Client: The target is a MoaD/ThiS family protein from candidate division MSBL1, possibly one domain of it: MKVEIDSLIGRRKHYNIIFEKDNITFADILEKISDEYEELSSKIFDDEGNLSNEVIAILSRKEEKSTSFTNTYRSGENIRSRENYLETEVKDGDKITLFPPMSGG

The starting binder is this nanobody: QVQLQESGGGLVQSGGSLRLSCAASRNIENALMMGWYRQAPGNQRELVASIFGDDTTNYVDSVKGRFTISRDIAENTVYLQMNSLNPEDTAVYYCKGVYWEDDDVHEYWGKGTQVTVSS

Here is the predicted structure of the unmutated complex.
């Protein structure tokens, strides 16, 4: 399965992460980033290897509206607002967008 | 292509209130995030408040308890209720929308509205 990551932290960058299995969680994504994506890891993890408290993570999924066949919308779920956010299920084609606590624009 | 238009800025005395509005030309229900930013002369533009597609919100510490971000999906409008204003809140306030369009994440800004708080 494929999950897209858009990082808006510092210089904007896009990542495609491929998993050879289904049934992955946000924790699995963070582990993959930690193991294989050094530049992104340096932006999002604190000195203890945990996701920084200042990083905002949004889950988006393709959504089809019945009232318009041309409207493909993606909802924005704030992952960090959930009690067990690390257990958030991620599906094929999901996008995770990572936001900084301060905006450069 | 999203157009954002702020309104509701103006001059207010310290301790007063203002409500800012940001009218969007595109369905805000599908925005990843809508936010209010501000910029005082000589400073960087800073995030003040944000509201996400699931209606969760974030605030910078200096406005917590005084400012409230909200949205009205039917009107495609985002609001910032600003209470207990003080001179340090004086800035140009900008609306921002973040949308996922055509496989890309796009950021859109309004032109800004001036808020001036007199002592």
């Amino acid at each position: 399965m494929k999950v897209e990551i858009d990082s808006l932290i510092g210089r904007r960058k896009h990542y495609n992460i491929i998993f050879e299995k289904d049934n992955i969680t946000f924790a699995d994504i963070l582990e993959k980033i930690s193991d294989e994506y050094e530049e992104l890891s340096s932006k999002i993890f604190d000195d203890e290897g945990n996701l920084s408290n200042e990083v905002i993570a949004i889950l988006s999924r393709k959504e089809e509206k019945s009232t318009s066949f041309t409207n493909t919308y993606r909802s924005g779920e704030n992952i960090r607002s959930r009690e067990n956010y690390l257990e958030t299920e991620v599906k094929d084609g999901d996008k995770i967008t990572l936001f900084p606590p301060m905006s450069g624009g | 292509q999203v157009q954002l238009q702020e309104s509701g800025g103006g001059l207010v005395q310290s301790g007063g209130s203002l409500r800012l509005s940001c009218a969007a030309s595109r369905n805000i229900e599908n925005a990843l995030m809508m936010g209010w930013y501000r910029q005082a002369p000589g400073n960087q533009r800073e995030l003040v408040a944000s509201i996400f597609g699931d209606d969760t919100t974030n605030y910078v510490d200096s406005v917590k308890g005084r400012f409230t971000i909200s949205r009205d999906i039917a009107e495609n409008t985002v609001y910032l209720q600003m209470n207990s204003l003080n001179p340090e809140d004086t800035a140009v306030y900008y609306c921002k929308g973040v949308y996922w369009e055509d496989d890309d994440v796009h950021e859109y800004w309004g032109k800004g509205t001036q808020v001036t708080v007199s002592s």

Where does it sit?

Consultant: Across the target's strands and neighbouring loops. Binder F52 lies against target I56, I58 and N78, while binder M33 and V98 meet target F99. CDR2 hydrogen-bonds to target G76 and N78, and CDR3 reaches target D6, R12, S60 and K95. All structures and outcomes here are computed, with no experimental confirmation. Each variant is compared with the best design so far, the parent sequence, and only improvements carry forward.

Client: Would ordering H106Y with E107Q give me a better binder than I have now?

Consultant: No, a much worse one is predicted. Both CDR3 residues graze target R12, and E107 also brushes target L8. The variant cannot be placed reliably. Removing an acid near an arginine may hurt, but such light contacts hardly explain the drop.

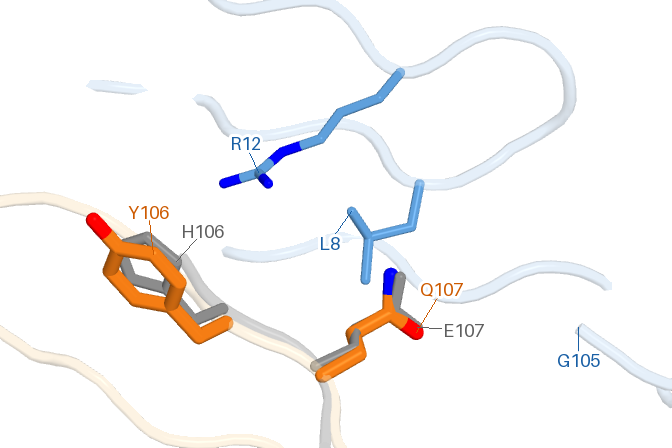
H106Y and E107Q near target L8, R12 and G105, with old side chains gray, new ones orange and target residues blue. Each close-up shows one of several predicted models, with close polar atoms joined by dashes; a bond that most other predictions lack is treated as absent in the text.

Client: How should the M33K, V98N variant rank against the parent sequence?

Consultant: Far below it in predicted binding. M33 in CDR1 and V98 in CDR3 both rest on target F99, and no dependable pose emerges once they change. That aromatic ring probably prefers nonpolar neighbours, though neither mutation can be blamed individually.

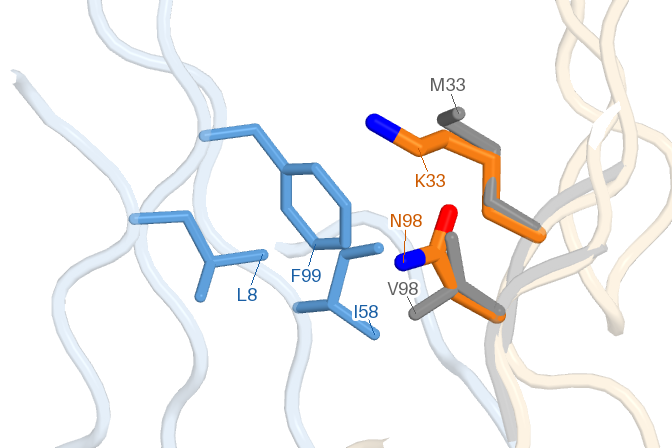
M33K and V98N, overlaid on the earlier pose, with target L8, I58 and F99.

Client: Is binding lost with T56S and E107G?

Consultant: Yes, modelled binding declines sharply. T56 in CDR2 hydrogen-bonds to target N78 and leans on target S81. Serine keeps the hydroxyl but drops the methyl, while glycine removes the acid near target R12. The variant's placement is uncertain, and either loss could matter.

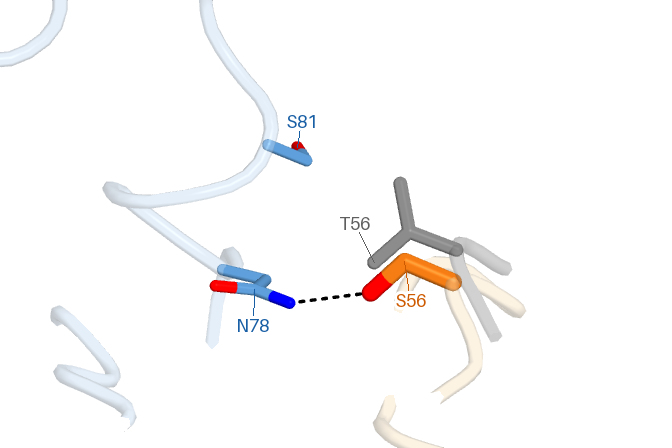
T56S beside target N78 and S81.

Client: Would you expect A31G with H106Y to help this binder engage the target?

Consultant: No, it should hinder engagement greatly. A31 in CDR1 only skims target G76, as H106 does target R12, yet the variant has no convincing pose. Those contacts don't explain it. H106Y also appears in an earlier losing pair, but isn't isolated in either.

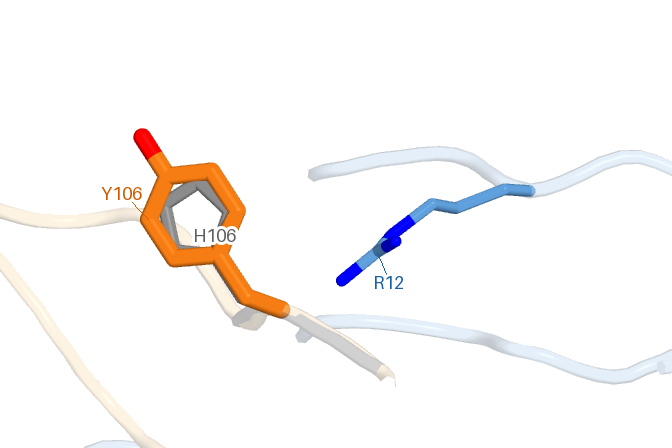
H106Y, overlaid on the earlier pose, near target R12.

Client: If T56L were adopted, would it be worth keeping?

Consultant: No, predicted binding declines with it. Leucine cannot make threonine's side-chain hydrogen bond to target N78, and the binder no longer settles into a clear position. A small polar residue seems better suited beside target N78 and S81.

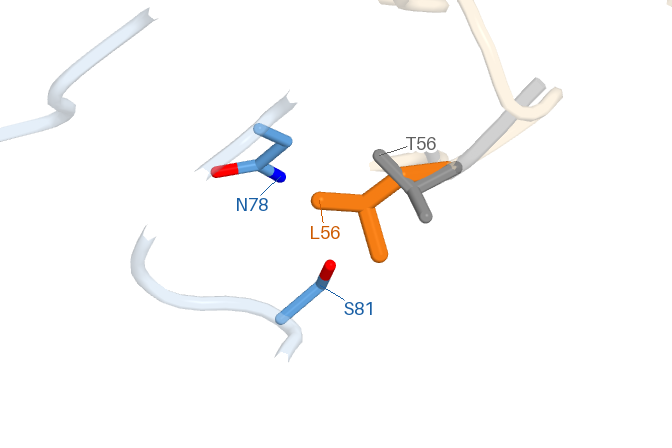
T56L, overlaid on the earlier pose, with target N78 and S81.

Client: Is binding lower or higher after W100Y?

Consultant: Neither; it is computed to be essentially the same. Tyrosine keeps this CDR3 position's packing against target S60 and K95 and adds target R74. Elsewhere, gains include a backbone hydrogen bond from binder D103 to target K95, while binder D54 loses its packing against target N78. Either aromatic ring apparently serves, and the parent sequence keeps W100.

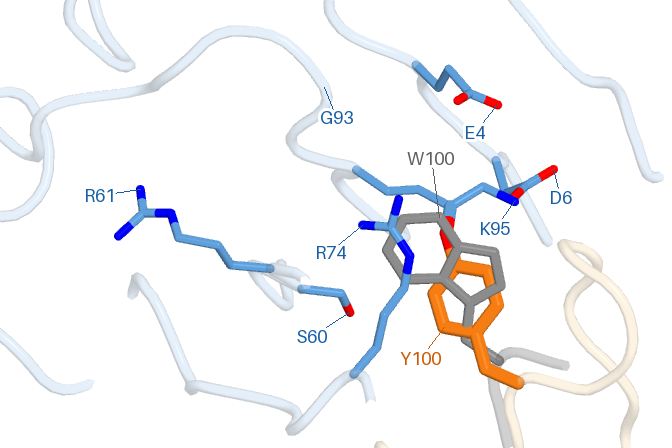
W100Y among target residues including S60, R74 and K95.

Client: Would ordering F52W give me a better binder?

Consultant: No, expect a far worse one. F52 in CDR2 fits against target I56, I58 and N78, whereas tryptophan yields no trustworthy pose. The larger ring may not fit this mostly hydrophobic patch.

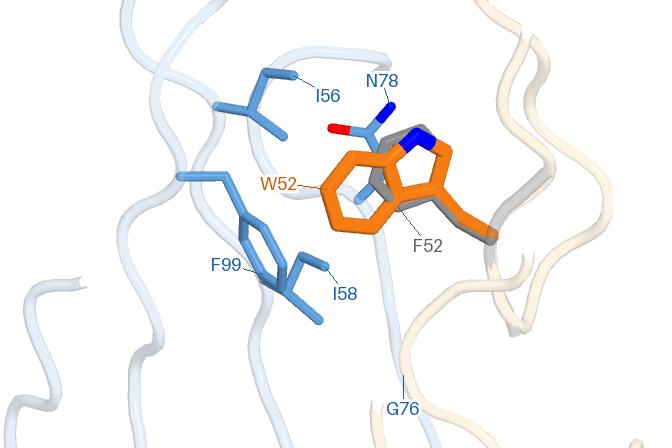
F52W, overlaid on the earlier pose, with target residues including I56, I58 and N78.

Client: How should N58P rank against the parent sequence?

Consultant: Above it in predicted binding, so N58P carries forward. The CDR2 asparagine hardly reaches target I56, but proline sits against target M102, a plausible nonpolar match. The pose also shifts: binder V98 gains target L8, binder D103 meets target K62, and binder D104 forms a salt bridge with target K95. Binder G53 and D54 give up their backbone hydrogen bonds to target G76. The benefit may come from this repositioning as much as from proline's own contact.

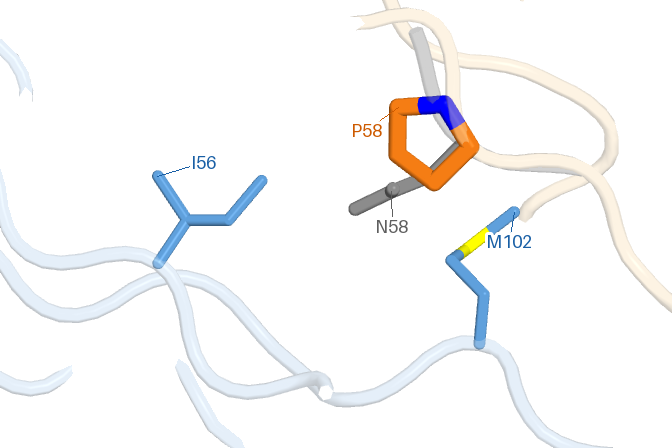
N58P with target I56 and M102, the old binder overlaid on the new pose.

Client: Is binding lost with V98I?

Consultant: Yes, computed binding falls steeply. Isoleucine touches target L8 and F99 just as valine does, but the salt bridge between binder E107 and target R12 disappears. The extra bulk may nudge CDR3 out of place, although the local contacts don't account for so large an effect.

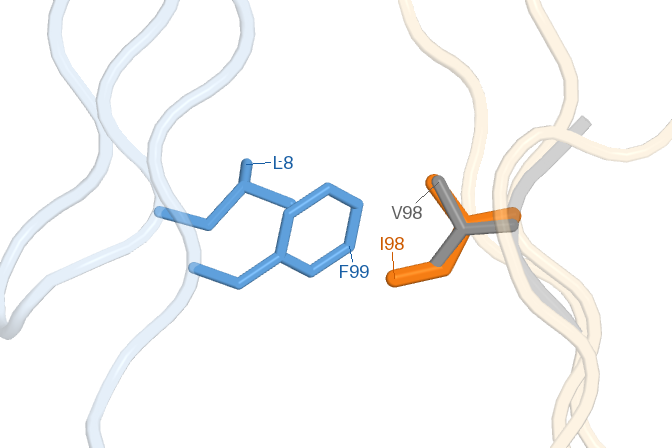
V98I beside target L8 and F99.

Client: Would you expect F52A to help engagement?

Consultant: No, it should be a severe hindrance. In the parent sequence, F52 now covers target I56, I58 and F99; with alanine, no reliable arrangement appears. Alanine probably leaves the patch unfilled. Together with F52W, this suggests a narrow size preference.

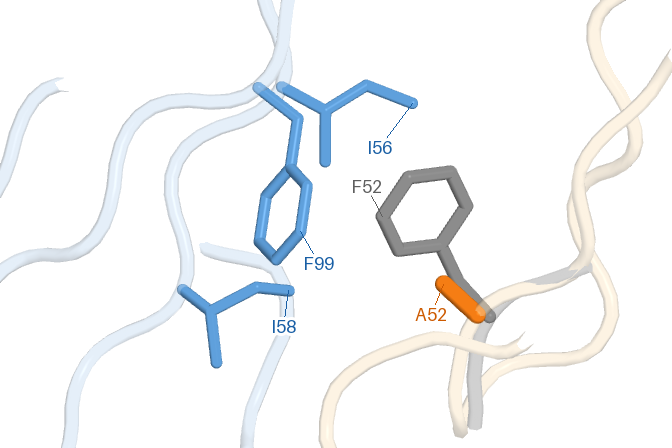
F52A, overlaid on the earlier pose, with target I56, I58 and F99.

Client: Would T56D with V98P be worth keeping?

Consultant: No, predicted binding drops heavily. Aspartate hydrogen-bonds to target N78, which T56 now only grazes, but proline keeps target F99 while losing target L8, and the binder docks differently. Proline may distort the base of CDR3, though the two effects can't be separated.

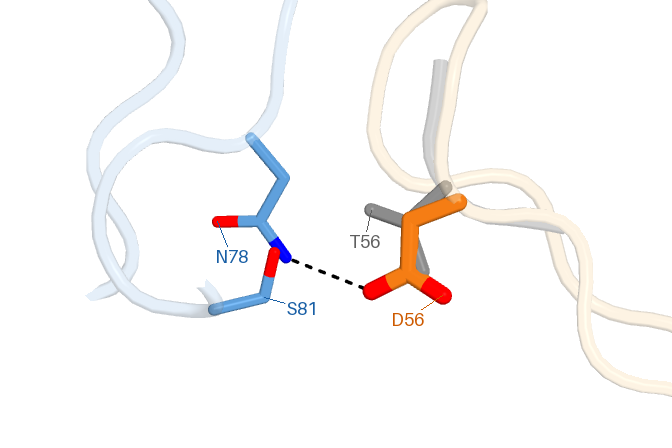
T56D with target N78 and S81, the old binder overlaid on the new pose.

Client: Is binding lower or higher after V98T?

Consultant: Lower, by prediction. Threonine holds on to target F99 but loses target L8, and a new contact between binder L32 and target T97 doesn't compensate. Threonine has nearly valine's shape, so its hydroxyl is the likely problem in this nonpolar spot.

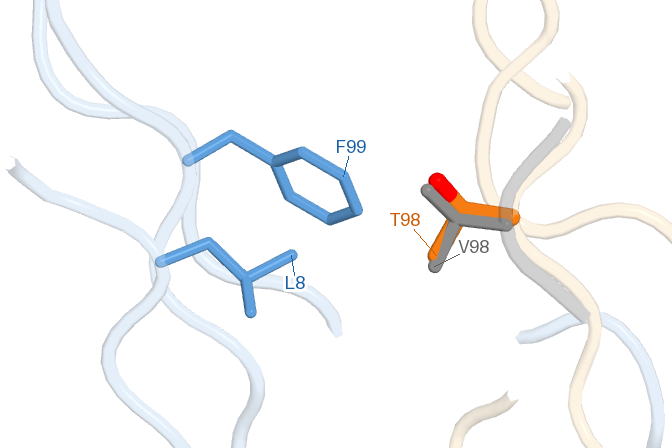
V98T beside target L8 and F99.

Client: Would ordering D103T give me a better binder?

Consultant: No, a worse one is predicted. D103 in CDR3 lies against target K62 and forms a salt bridge with it. Threonine loses that pairing and only brushes target E4 and K95, apparently offering little in return.

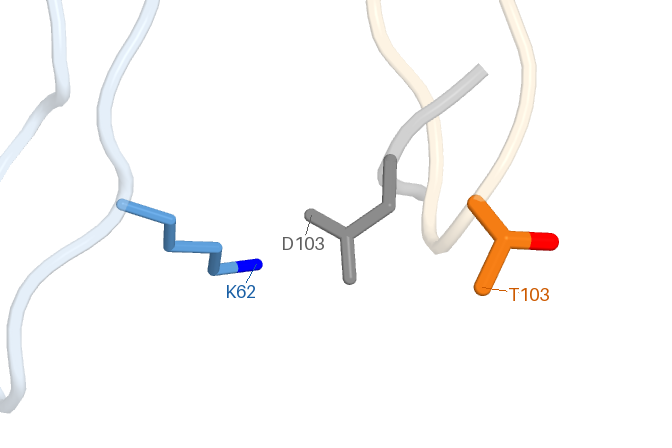
D103T beside target K62.

Client: How should W100E with D104Q rank?

Consultant: Far below the parent sequence in modelled binding. Binder position 100 leaves target S60 and K95 for a salt bridge with target R12, in a different pose. D104 in CDR3 sits uncomfortably near the like charge of target D6, but bridges to target R12 and K95; glutamine merely skims target G10 and R11. Losing either the ring or those bridges could contribute.

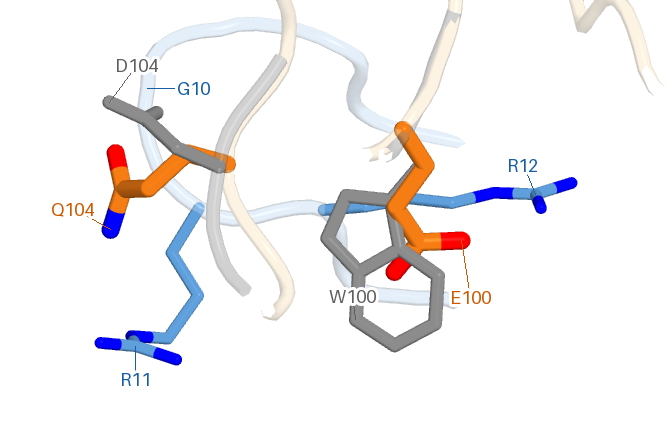
W100E and D104Q with target G10, R11 and R12, the old binder overlaid on the new pose.

Client: Is binding lost with W100D?

Consultant: Yes, a large decline is predicted. The packing against target S60 and K95 goes, the binder reorients, and aspartate makes only glancing contact with target R12. Even beside a lysine, this position seems to need a ring's broad surface more than a negative charge.

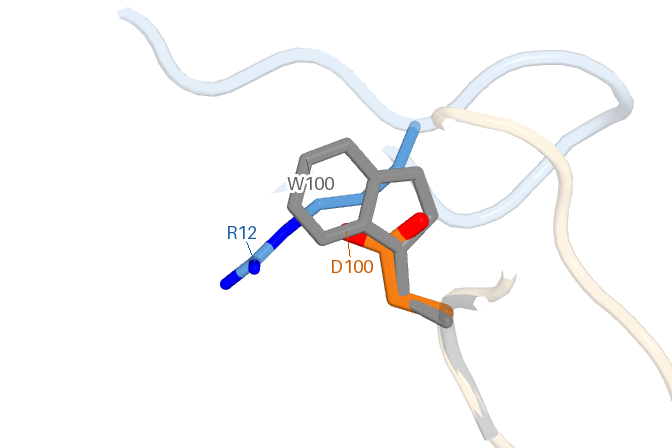
W100D near target R12, the old binder overlaid on the new pose.

Client: Would you expect W100Y with D103G to help engagement?

Consultant: Yes, it should help, and both mutations join the parent sequence. Tyrosine retains target S60 and K95, adds target R61 and K62, and hydrogen-bonds to the K62 backbone. Glycine surrenders the salt bridge to that lysine, leaving only faint contacts. Binder L32 gains target T97, and binder D104 trades its proximity to target D6 for another acid, target E4.

W100Y alone is neutral in the earlier parent sequence, and D103T is harmful. Perhaps glycine's flexibility lets tyrosine settle in, repaying the lost bridge, but neither mutation can take the credit alone.

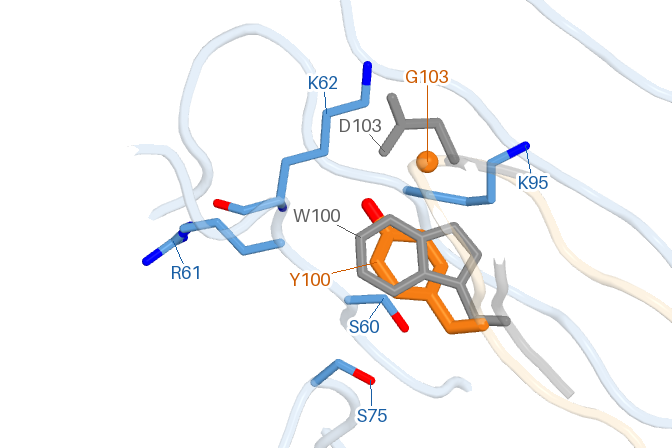
W100Y and D103G with target S60, R61, K62, S75 and K95.

Client: Would T56I with Y100D be worth keeping?

Consultant: No, computed binding declines greatly. The binder adopts another pose, with aspartate pairing with target R12 in place of tyrosine's contacts around target K62. Binder position 56 moves from the edge of target I56 and N78 onto target R74 and G76. The resemblance to W100D points to the lost ring, though T56I may contribute.

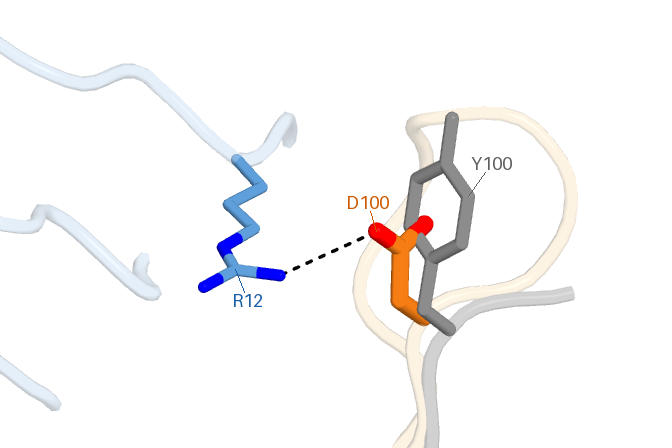
Y100D near target R12, the old binder overlaid on the new pose.

Client: Is binding lower or higher after Y59N?

Consultant: Much lower, according to the prediction. Y59 in CDR2 scarcely meets target M102, yet asparagine leaves the docking unresolved. That contact doesn't explain the result; tyrosine may instead support the nanobody's own structure.

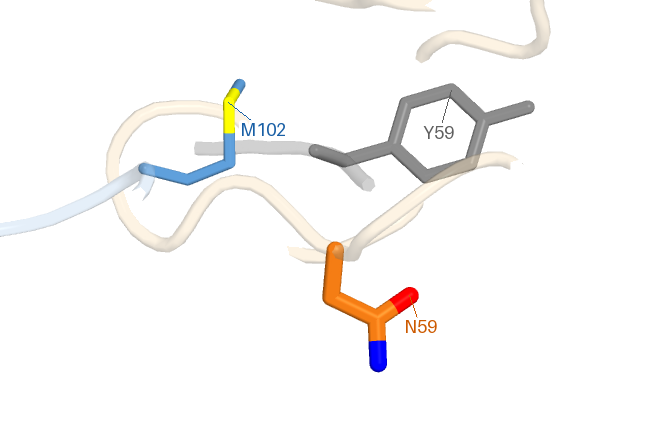
Y59N, overlaid on the earlier pose, near target M102.

Client: Would ordering L32N with S50W give me a better binder?

Consultant: No, a far worse one is expected. L32 in CDR1 nestles against target I58 and T97, while S50 in CDR2 lightly touches target M102. The variant finds no credible pose. Asparagine may spoil the nonpolar packing, tryptophan may crowd the interface, or both.

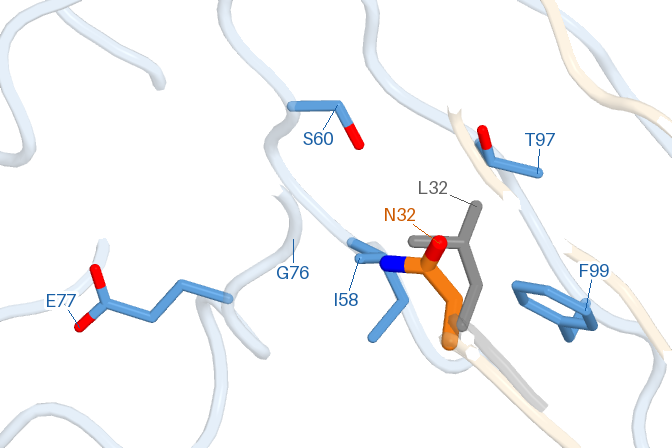
L32N, overlaid on the earlier pose, with target residues including I58, T97 and F99.

Client: Which design is best overall?

Consultant: The one carrying N58P, W100Y and D103G. Its predicted binding is far better than the starting binder's, though confidence in the modelled interface is only moderate. Its sequence is: QVQLQESGGGLVQSGGSLRLSCAASRNIENALMMGWYRQAPGNQRELVASIFGDDTTPYVDSVKGRFTISRDIAENTVYLQMNSLNPEDTAVYYCKGVYYEDGDVHEYWGKGTQVTVSS

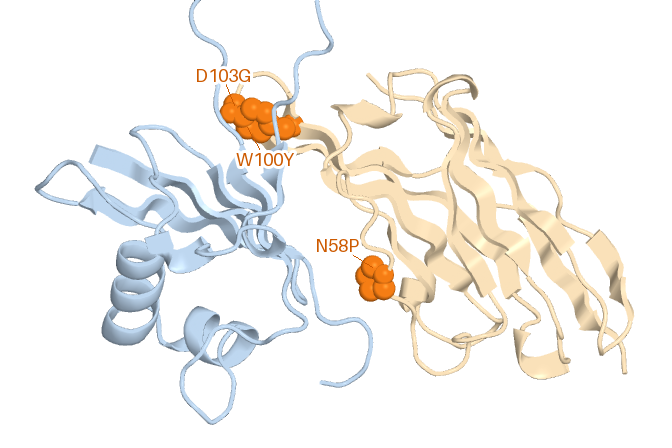
The final complex, with the target pale blue, the binder pale orange and the side chains that differ from the start as orange spheres.

Client: What does this target want from a binder?

Consultant: The predictions favor a closely fitted nonpolar centre: binder F52 on target I56, I58 and F99, binder V98 on target L8 and F99, and binder L32 and M33 alongside. Binder P58 and framework L47 cover target M102.

Around that centre, they favor an aromatic residue at binder position 100 against target S60 and K95, with the best result from tyrosine paired with glycine at 103. Polar contacts complete the rim: binder D54 hydrogen-bonds to target N78, while target R12 takes a backbone hydrogen bond from binder V105 and a salt bridge from binder E107.

On the binder, they argue against resizing F52, making V98 larger or polar, putting an acid at 100, or placing a bulky hydrophobic residue at 56. They also favor keeping Y59, which shows that a residue can matter while making very little contact.